# Changes to an antibody Fv against a WYL domain-containing protein

The target, a WYL domain-containing protein from Erythrobacteraceae (possibly a single domain of it): MQHQSSFEFVQAVLGEAMRERTMVSATYNSSPLKLAPHQIVLRNNAFYLGAVNPNKSRRVDEDPALGYFKIDGLSEIALTGENFEPIPAEACAPVREGDQVIVALD

The starting Fv: VH: EVQLVQSGAEVKKPGSSVKVSCKASGGSFNDYAYSWVRQAPGQGLEWMGGIIPVYDRTNYAQKFQGRVTITADESTSTAYMELSSLRSEDTAVYYCARRSLDPYDSESWGQGTLVTVSS VL: NFMLTQPHSVSESPGKTVTISCTRSSGSILADYIYWYQQRPGSAPTTVIYRNNKRPSGVPDRFSGSIDSSSNSASLTISGLKTEDEADYYCQSVGIFGIPGVFGGGTKLTVL

Here is the predicted structure of the unmutated complex.
């Protein structure tokens, strides 16, 4: 049985989501998430999604920030039809020295 | 200024295999994705597959799945494409192309390698 | 599993503007980047547009690329046509992780 790579499918969904600024749903570490995708980085020879999880608990004075999710760990990814407003570009600067941003929001 | 140099033209018999090399210069080998594209005489461009060396990931067009193997050798800065079970329809010019993972950098093409499969 | 459809040929006079379309058969044009290549007879292709609308160094600004999500298509526009622009032009989808995909069938541009 031949399969299209799930990597290619994730690539297509995230490509559209980032251009339309659409939230995605996915499963990550057996947990369902809804994410606002902001960037793709190459980190330690692996692709990561930099995204805001709006359901993450935060202190009252804490600004939203990107979480980083290994692309190979995302499954069941889908567009939700819900749009998001990006966080400021300054807040999207790479967190670690050596991260290479390969895609960012336009 | 050519940054991708491919191996020379080959004449092959049906049923055999061919392995084309693509040596890169300029830039770090791991900063690029490499792809192989062919063009039969008088025809359009056809993507065969590619490799992302830093991630050691290969992808193949469905048409070539099972017949094509794409590899990379960082130590020699060379990408390879091997096509097996050759048929006359595989007569084409084979190109390598590399594309930077940096969003502000562009793509370059090798000079092409003519592979002729004759009975 | 989709196709990119281009017109087989287009023609236009020197100094005028031509637009070459590239329409995606299924899935959204926004899922991938669109690249454009120029190929003159007997030569390797060269990239004239990458990532939808960016020009490599050395490509004149009279070449431009655009995306129209409502028609699910991309376009290459060449203004101020010159006889040296006569060539075959191909579009290609390229995924955001860098995995390329299908080419369009190609368009022969004639400058009369």
């Amino acid at each position: 049985m031949q399969h299209q790579s799930s990597f290619e499918f994730v690539q297509a969904v995230l490509g559209e989501a980032m251009r339309e600024r659409t939230m995605v749903s996915a499963t990550y570490n057996s947990s369902p998430l809804k994410l606002a995708p902001h960037q793709i980085v190459l980190r330690n020879n692996a692709f990561y999604l930099g995204a805001v999880n709006p359901n993450k608990s935060r202190r009252v004075d804490e600004d939203p920030a990107l979480g980083y999710f290994k692309i190979d760990g995302l499954s069941e990814i889908a567009l939700t039809g819900e749009n998001f407003e990006p966080i400021p570009a300054e807040a999207c600067a790479p967190v670690r020295e050596g991260d290479q941003v390969i895609v960012a929001l336009d | 200024e050519v940054q991708l140099v491919q191996s020379g033209a080959e004449v092959k018999k049906p049923g055999s295999s061919v392995k084309v090399s693509c040596k890169a210069s300029g830039g770090s080998f791991n900063d690029y994705a490499y792809s192989w594209v062919r063009q039969a005489p008088g025809q359009g461009l056809e993507w065969m597959g590619g490799i992302i060396p830093v991630y050691d990931r290969t992808n193949y067009a469905q048409k070539f799945q099972g017949r094509v193997t794409i590899t990379a050798d960082e130590s020699t800065s060379t990408a390879y494409m091997e096509l097996s079970s050759l048929r006359s329809e595989d007569t084409a010019v084979y190109y390598c192309a590399r594309r930077s993972l940096d969003p502000y950098d562009s793509e370059s093409w090798g000079q092409g390698t003519l592979v002729t499969v004759s009975s | 599993n989709f196709m990119l459809t281009q017109p087989h040929s287009v023609s236009e006079s020197p100094g005028k503007t031509v637009t070459i379309s590239c329409t995606r058969s299924s899935g959204s044009i926004l899922a991938d980047y669109i690249y454009w290549y120029q190929q003159r007879p007997g030569s390797a292709p060269t990239t004239v547009i990458y990532r939808n609308n960016k020009r490599p160094s050395g490509v004149p600004d009279r070449f431009s690329g655009s995306i129209d999500s409502s028609s699910n298509s991309a376009s290459l526009t060449i203004s101020g046509l010159k006889t040296e622009d006569e060539a075959d032009y191909y579009c290609q989808s390229v995924g955001i992780f860098g995995i390329p995909g299908v080419f369009g069938g190609g368009t022969k541009l004639t400058v009369l």

Numbering is sequential along each chain and follows no antibody scheme. The starting light chain lies against a helical stretch of the target from F7 to E20, while heavy-chain CDR-H2 reaches target F7, E8, D72 and the patch around F47.

All structures and effects on binding here come from a prediction model, with no laboratory test behind them. Each mutant is built from and compared with the reference, the best design so far, which begins as the starting Fv.

## Light-chain Y to N at position 33

Light-chain Y33, in CDR-L1, rests against target R19. Predicted affinity for the asparagine mutant goes down, and the change is dropped.

N33 hydrogen-bonds to R19, but light-chain R51 loses its bond to the target I102 backbone, and CDR-L3 loses some packing against target V10 and Q11. The ring may help seat the light chain.

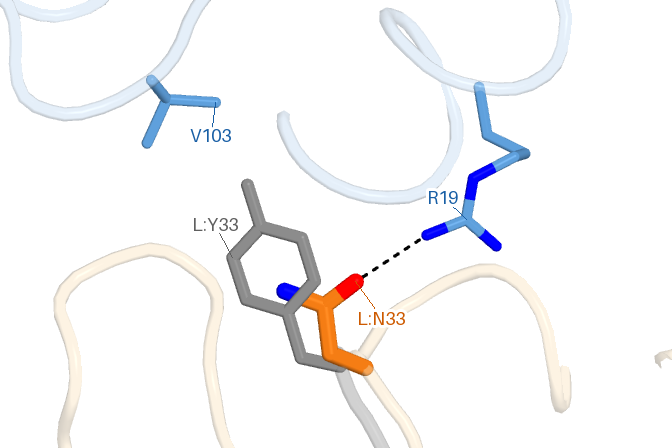
Light-chain Y to N at position 33, with the old side chain gray, the new one orange, and target R19 and V103 blue. In every panel, a dashed line is a polar contact in that particular model; the text goes by what most predictions agree on, which may be fewer bonds.

## Heavy-chain N to K at position 59

Heavy-chain N59, in CDR-H2, touches and hydrogen-bonds to target E8. Per the model, binding moves sharply downward from the reference, so N59 stays.

The mutant cannot be placed reliably on the target. Lysine complements glutamate in charge, but the short amide probably fits where a longer side chain does not.

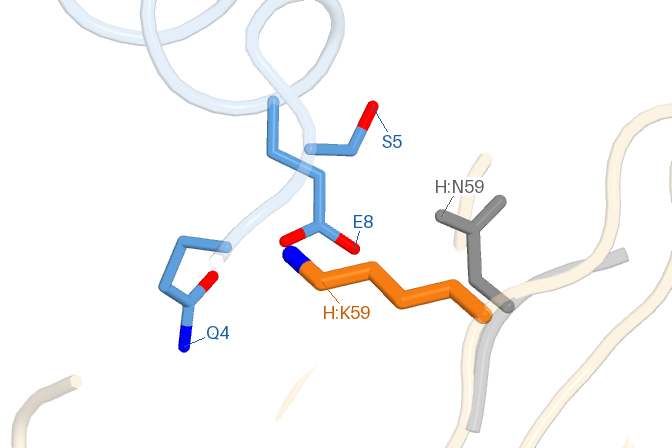
Heavy-chain N to K at position 59, overlaid on the reference pose near target Q4, S5 and E8.

## Light-chain G to N at position 95

Light-chain G95, in CDR-L3, only grazes target Q11. Given asparagine here, the Fv is expected to bind far worse, and glycine is kept.

No trustworthy complex emerges. The backbone of light-chain residues 96 to 99 hydrogen-bonds to target Q11 in the reference, and glycine may allow the loop shape this requires.

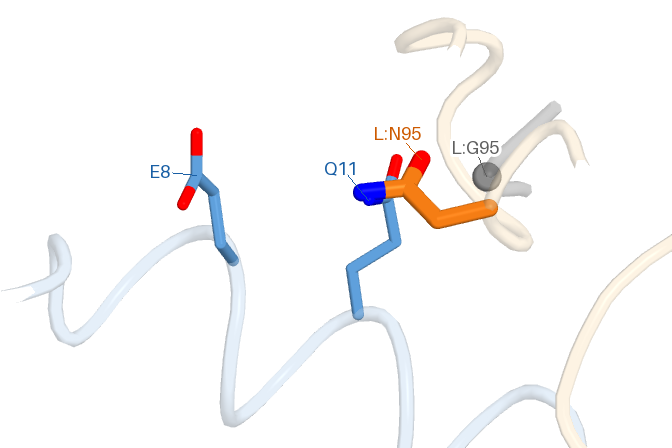
Light-chain G to N at position 95, overlaid on the reference pose near target E8 and Q11.

## Light-chain A to Y at position 31

Light-chain A31, in CDR-L1, sits against target A12. Predicted affinity for the tyrosine mutant falls, and the reference stands.

Y31 keeps that contact and reaches target E16, but the backbone bond from light-chain G98 to target Q11 disappears. The added bulk may nudge CDR-L3 out of position.

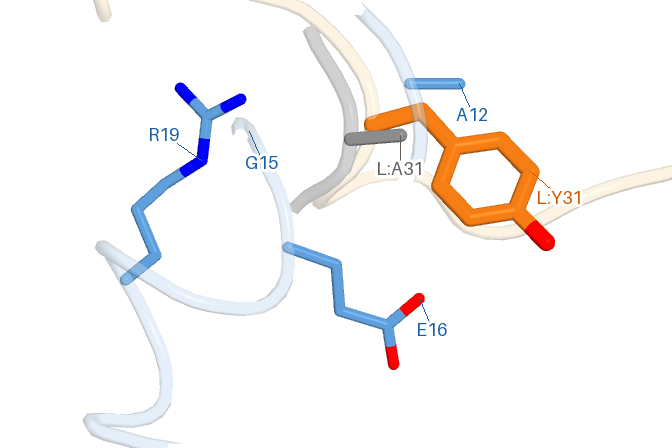
Light-chain A to Y at position 31, with target A12, G15, E16 and R19.

## Light-chain I to F at position 96

Light-chain I96, in CDR-L3, nestles against target Q11, L14 and G15, and its backbone bonds to Q11. With phenylalanine, modelled binding moves far below the reference, and the change is discarded.

The model finds no dependable binding mode. A rigid ring is plausibly too large for this space beside the helix.

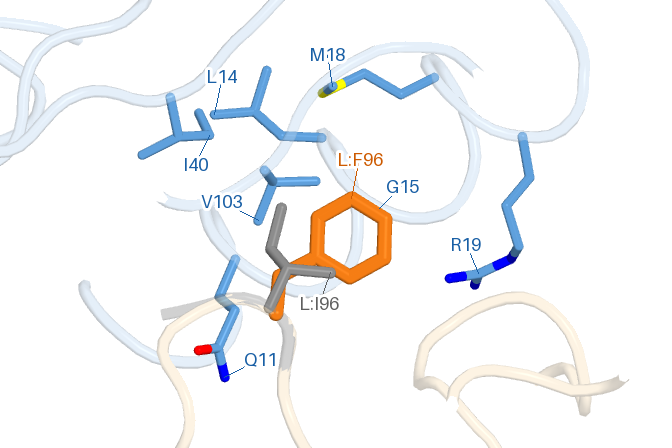
Light-chain I to F at position 96, with target residues including Q11, L14, G15 and M18.

## Light-chain I to V at position 96

Valine trims a carbon from the same isoleucine that meets target Q11, L14 and G15. With this change the Fv is predicted to bind worse, so I96 remains.

V96 holds the backbone bond and touches target Q11, G15 and I40, but no longer L14. Reaching that leucine may be what the extra carbon contributes.

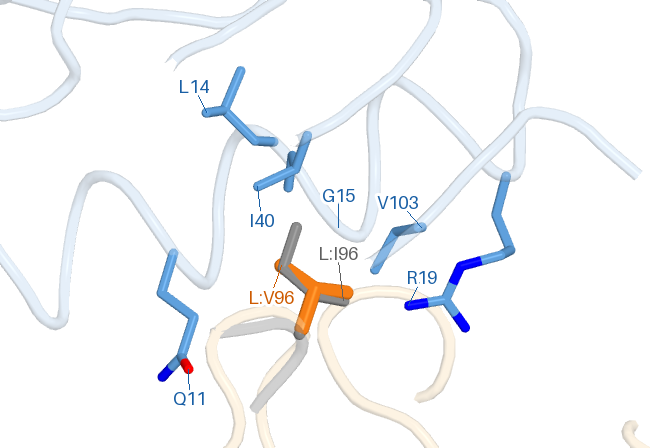
Light-chain I to V at position 96, with target residues including Q11, L14, G15 and I40.

## Light-chain I to Q at position 96

Glutamine puts an amide where light-chain I96 contacts target Q11, L14 and G15. Predicted affinity drops steeply, and the reference is unchanged.

The mutant's placement is uncertain, so its contacts cannot be read. Taken with phenylalanine and valine, it suggests that the position needs both hydrophobic character and isoleucine's size.

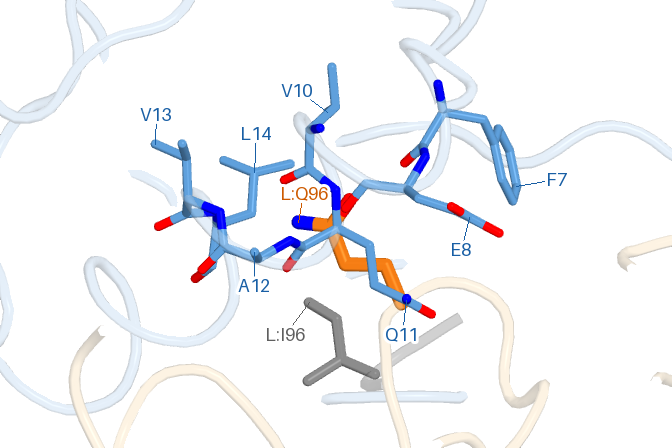
Light-chain I to Q at position 96, overlaid on the reference pose near target V10, Q11 and L14.

## Light-chain F to M at position 97

Light-chain F97, in CDR-L3, lies among target F7, V10, Q11, I40 and I71, with a backbone bond to Q11. Per the model, binding moves neither clearly up nor down, and F97 is retained.

M97 gives up target V10, adds F47 and keeps the rest, while light-chain I96 gains target I40. A large, flexible hydrophobic side chain apparently fills this pocket about as well as a ring.

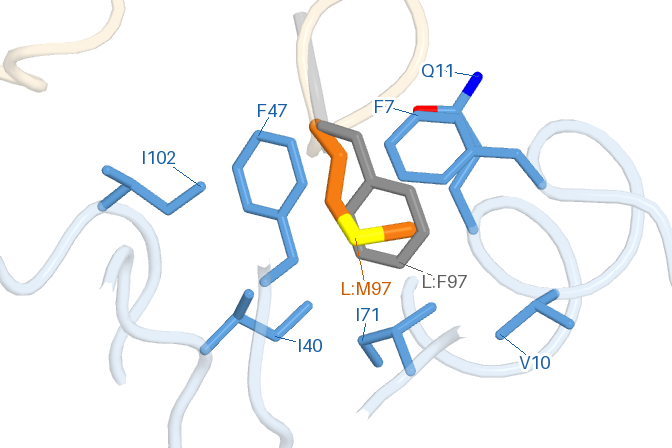
Light-chain F to M at position 97, with target residues including F7, V10, I40, F47 and I71.

## Light-chain F to S at position 97

Serine replaces the ring lodged among target F7, V10, I40 and I71. Given this change, the Fv is expected to bind much worse, and it is not carried forward.

The prediction settles on no reliable pose. Since methionine is tolerated, the likely cause is lost hydrophobic bulk more than lost aromaticity.

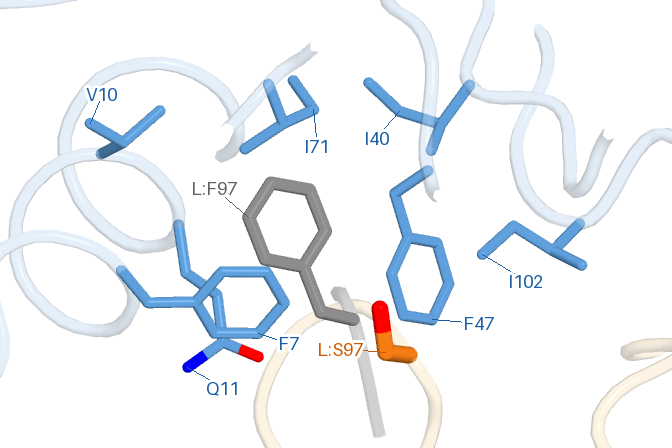
Light-chain F to S at position 97, overlaid on the reference pose near target F7, V10, I40 and I71.

## Heavy-chain R to S at position 57

Heavy-chain R57, in CDR-H2, leans on target F7. Predicted affinity for the serine mutant goes down by a wide margin, so arginine stays.

S57 still touches F7, and the contacts do not explain the loss. Arginine's length or charge may matter near acidic target residues such as D72.

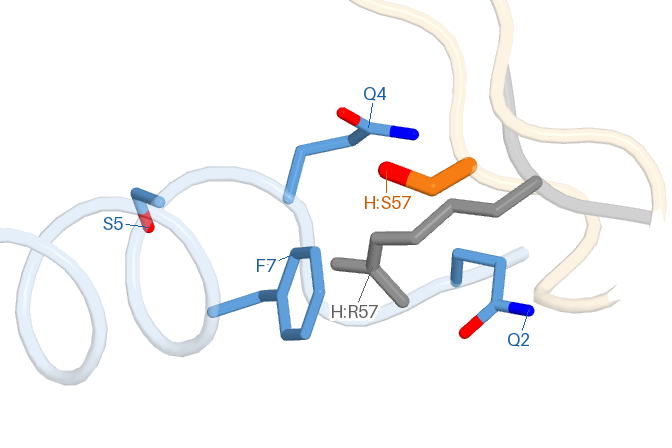
Heavy-chain R to S at position 57, with target Q2, Q4, S5 and F7.

## Heavy-chain P to I at position 103

Heavy-chain P103, in CDR-H3, makes only glancing contact with target V101 and I102. Per the model, binding moves upward, and this mutant becomes the reference.

I103 packs against both residues and forms a backbone-to-backbone hydrogen bond with V101. Heavy-chain D102 now meets target Q100, light-chain Y33 meets target V103, and light-chain K54 forms a salt bridge with target D106. Unlike proline, isoleucine has a backbone NH, which may let the loop pair with this strand while the side chain covers its hydrophobic residues.

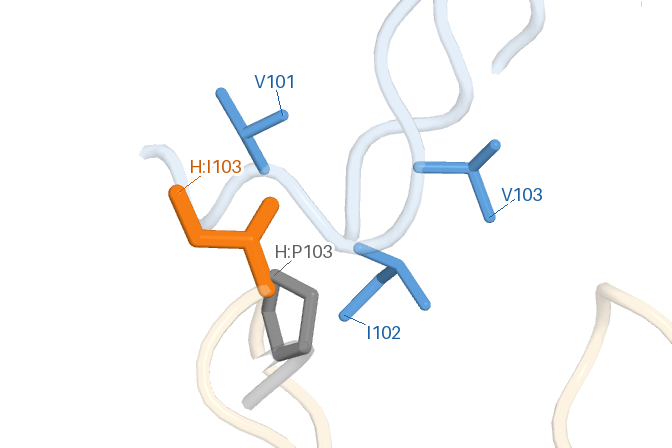
Heavy-chain P to I at position 103, with target V101, I102 and V103.

## Heavy-chain Y to L at position 55

Heavy-chain Y55, in CDR-H2, contacts target F7, A46, F47 and D72, and hydrogen-bonds to D72. Given leucine, the Fv is predicted to bind better. The new reference carries both heavy-chain L55 and I103.

L55 touches only target A46 and F47, and heavy-chain R57 gains a salt bridge with D72. Leucine seems to preserve the hydrophobic packing while freeing the aspartate for a charged partner.

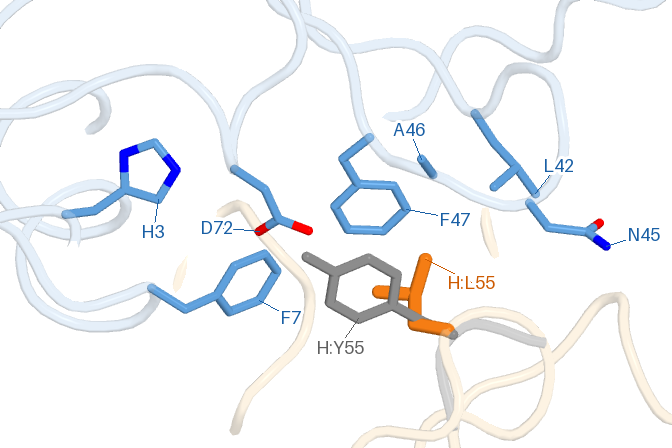
Heavy-chain Y to L at position 55, with target residues including F7, A46, F47 and D72.

## Heavy-chain I to L at position 52

Heavy-chain I52, in CDR-H2, touches target F47 in the starting Fv but has no consistent contact in the current reference. Predicted affinity for the leucine mutant stays about the same, and I52 is kept.

L52 also finds no lasting partner. Light-chain Y33 loses its contact with target V103, apparently at little cost.

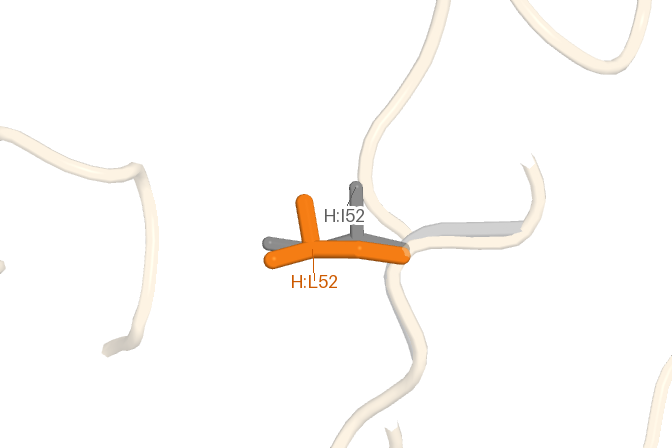
Heavy-chain I to L at position 52, with no target residue near enough to draw.

## Light-chain G to S at position 101

Light-chain G101, in CDR-L3, has no persistent contact with the target. Computed binding with serine is roughly level with the reference, which is retained.

S101 does not engage the target either, and the loop presumably has room for a small side chain here.

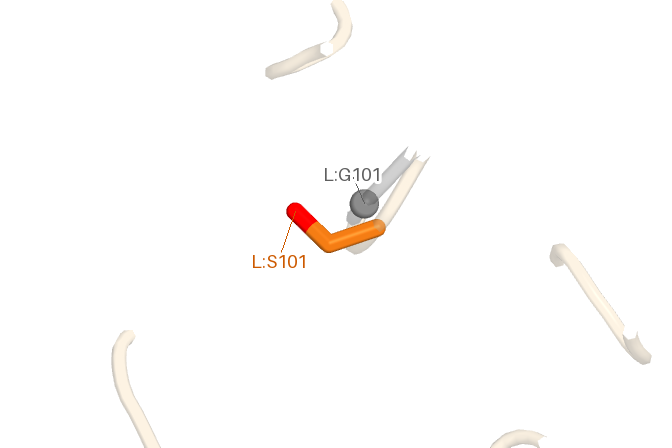
Light-chain G to S at position 101, with no target residue within drawing range.

## Heavy-chain P to H at position 53

Heavy-chain P53, in CDR-H2, makes no regular contact with the target. Given histidine, the Fv is expected to bind much as before, and proline stays.

H53 likewise forms no stable contact, which may be why so different a side chain is tolerated.

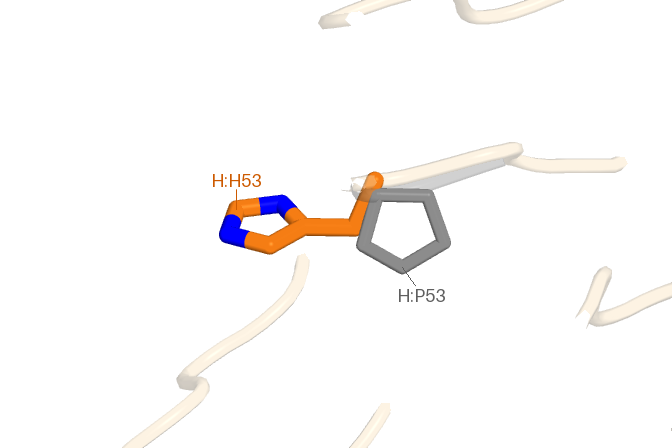
Heavy-chain P to H at position 53, with no target residue close enough to show.

## The resulting Fv and what the target asks of it

The best design overall: VH: EVQLVQSGAEVKKPGSSVKVSCKASGGSFNDYAYSWVRQAPGQGLEWMGGIIPVLDRTNYAQKFQGRVTITADESTSTAYMELSSLRSEDTAVYYCARRSLDIYDSESWGQGTLVTVSS VL: NFMLTQPHSVSESPGKTVTISCTRSSGSILADYIYWYQQRPGSAPTTVIYRNNKRPSGVPDRFSGSIDSSSNSASLTISGLKTEDEADYYCQSVGIFGIPGVFGGGTKLTVL

It carries two heavy-chain changes, P to I at position 103 and Y to L at position 55. Its predicted binding is far better than that of the starting Fv, and its interface is modelled with confidence.

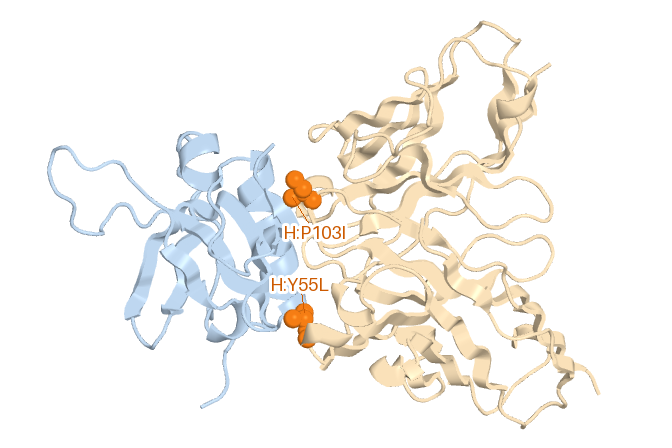
The whole final complex, with the target pale blue, the Fv pale orange and the side chains that differ from the start as orange spheres.

The predictions favor a CDR-L3 whose backbone grips target Q11, with glycine at light-chain 95, isoleucine at 96 reaching target L14, and phenylalanine or methionine at 97 filling the pocket around target F7, I40 and I71. In CDR-L1 they prefer small A31 and aromatic Y33.

On the heavy chain, they favor isoleucine at 103, bonded through its backbone to target V101, and leucine at 55 against target A46 and F47. Heavy-chain R57 and N59 supply the polar partners for target D72 and E8, respectively.

The models disfavor polar side chains at light-chain 96 and 97, a larger or smaller hydrophobic one at 96, and added bulk at 31 or 95. They also disfavor serine at heavy-chain 57 and lysine at 59. The changes tried at positions without sustained target contact make little predicted difference.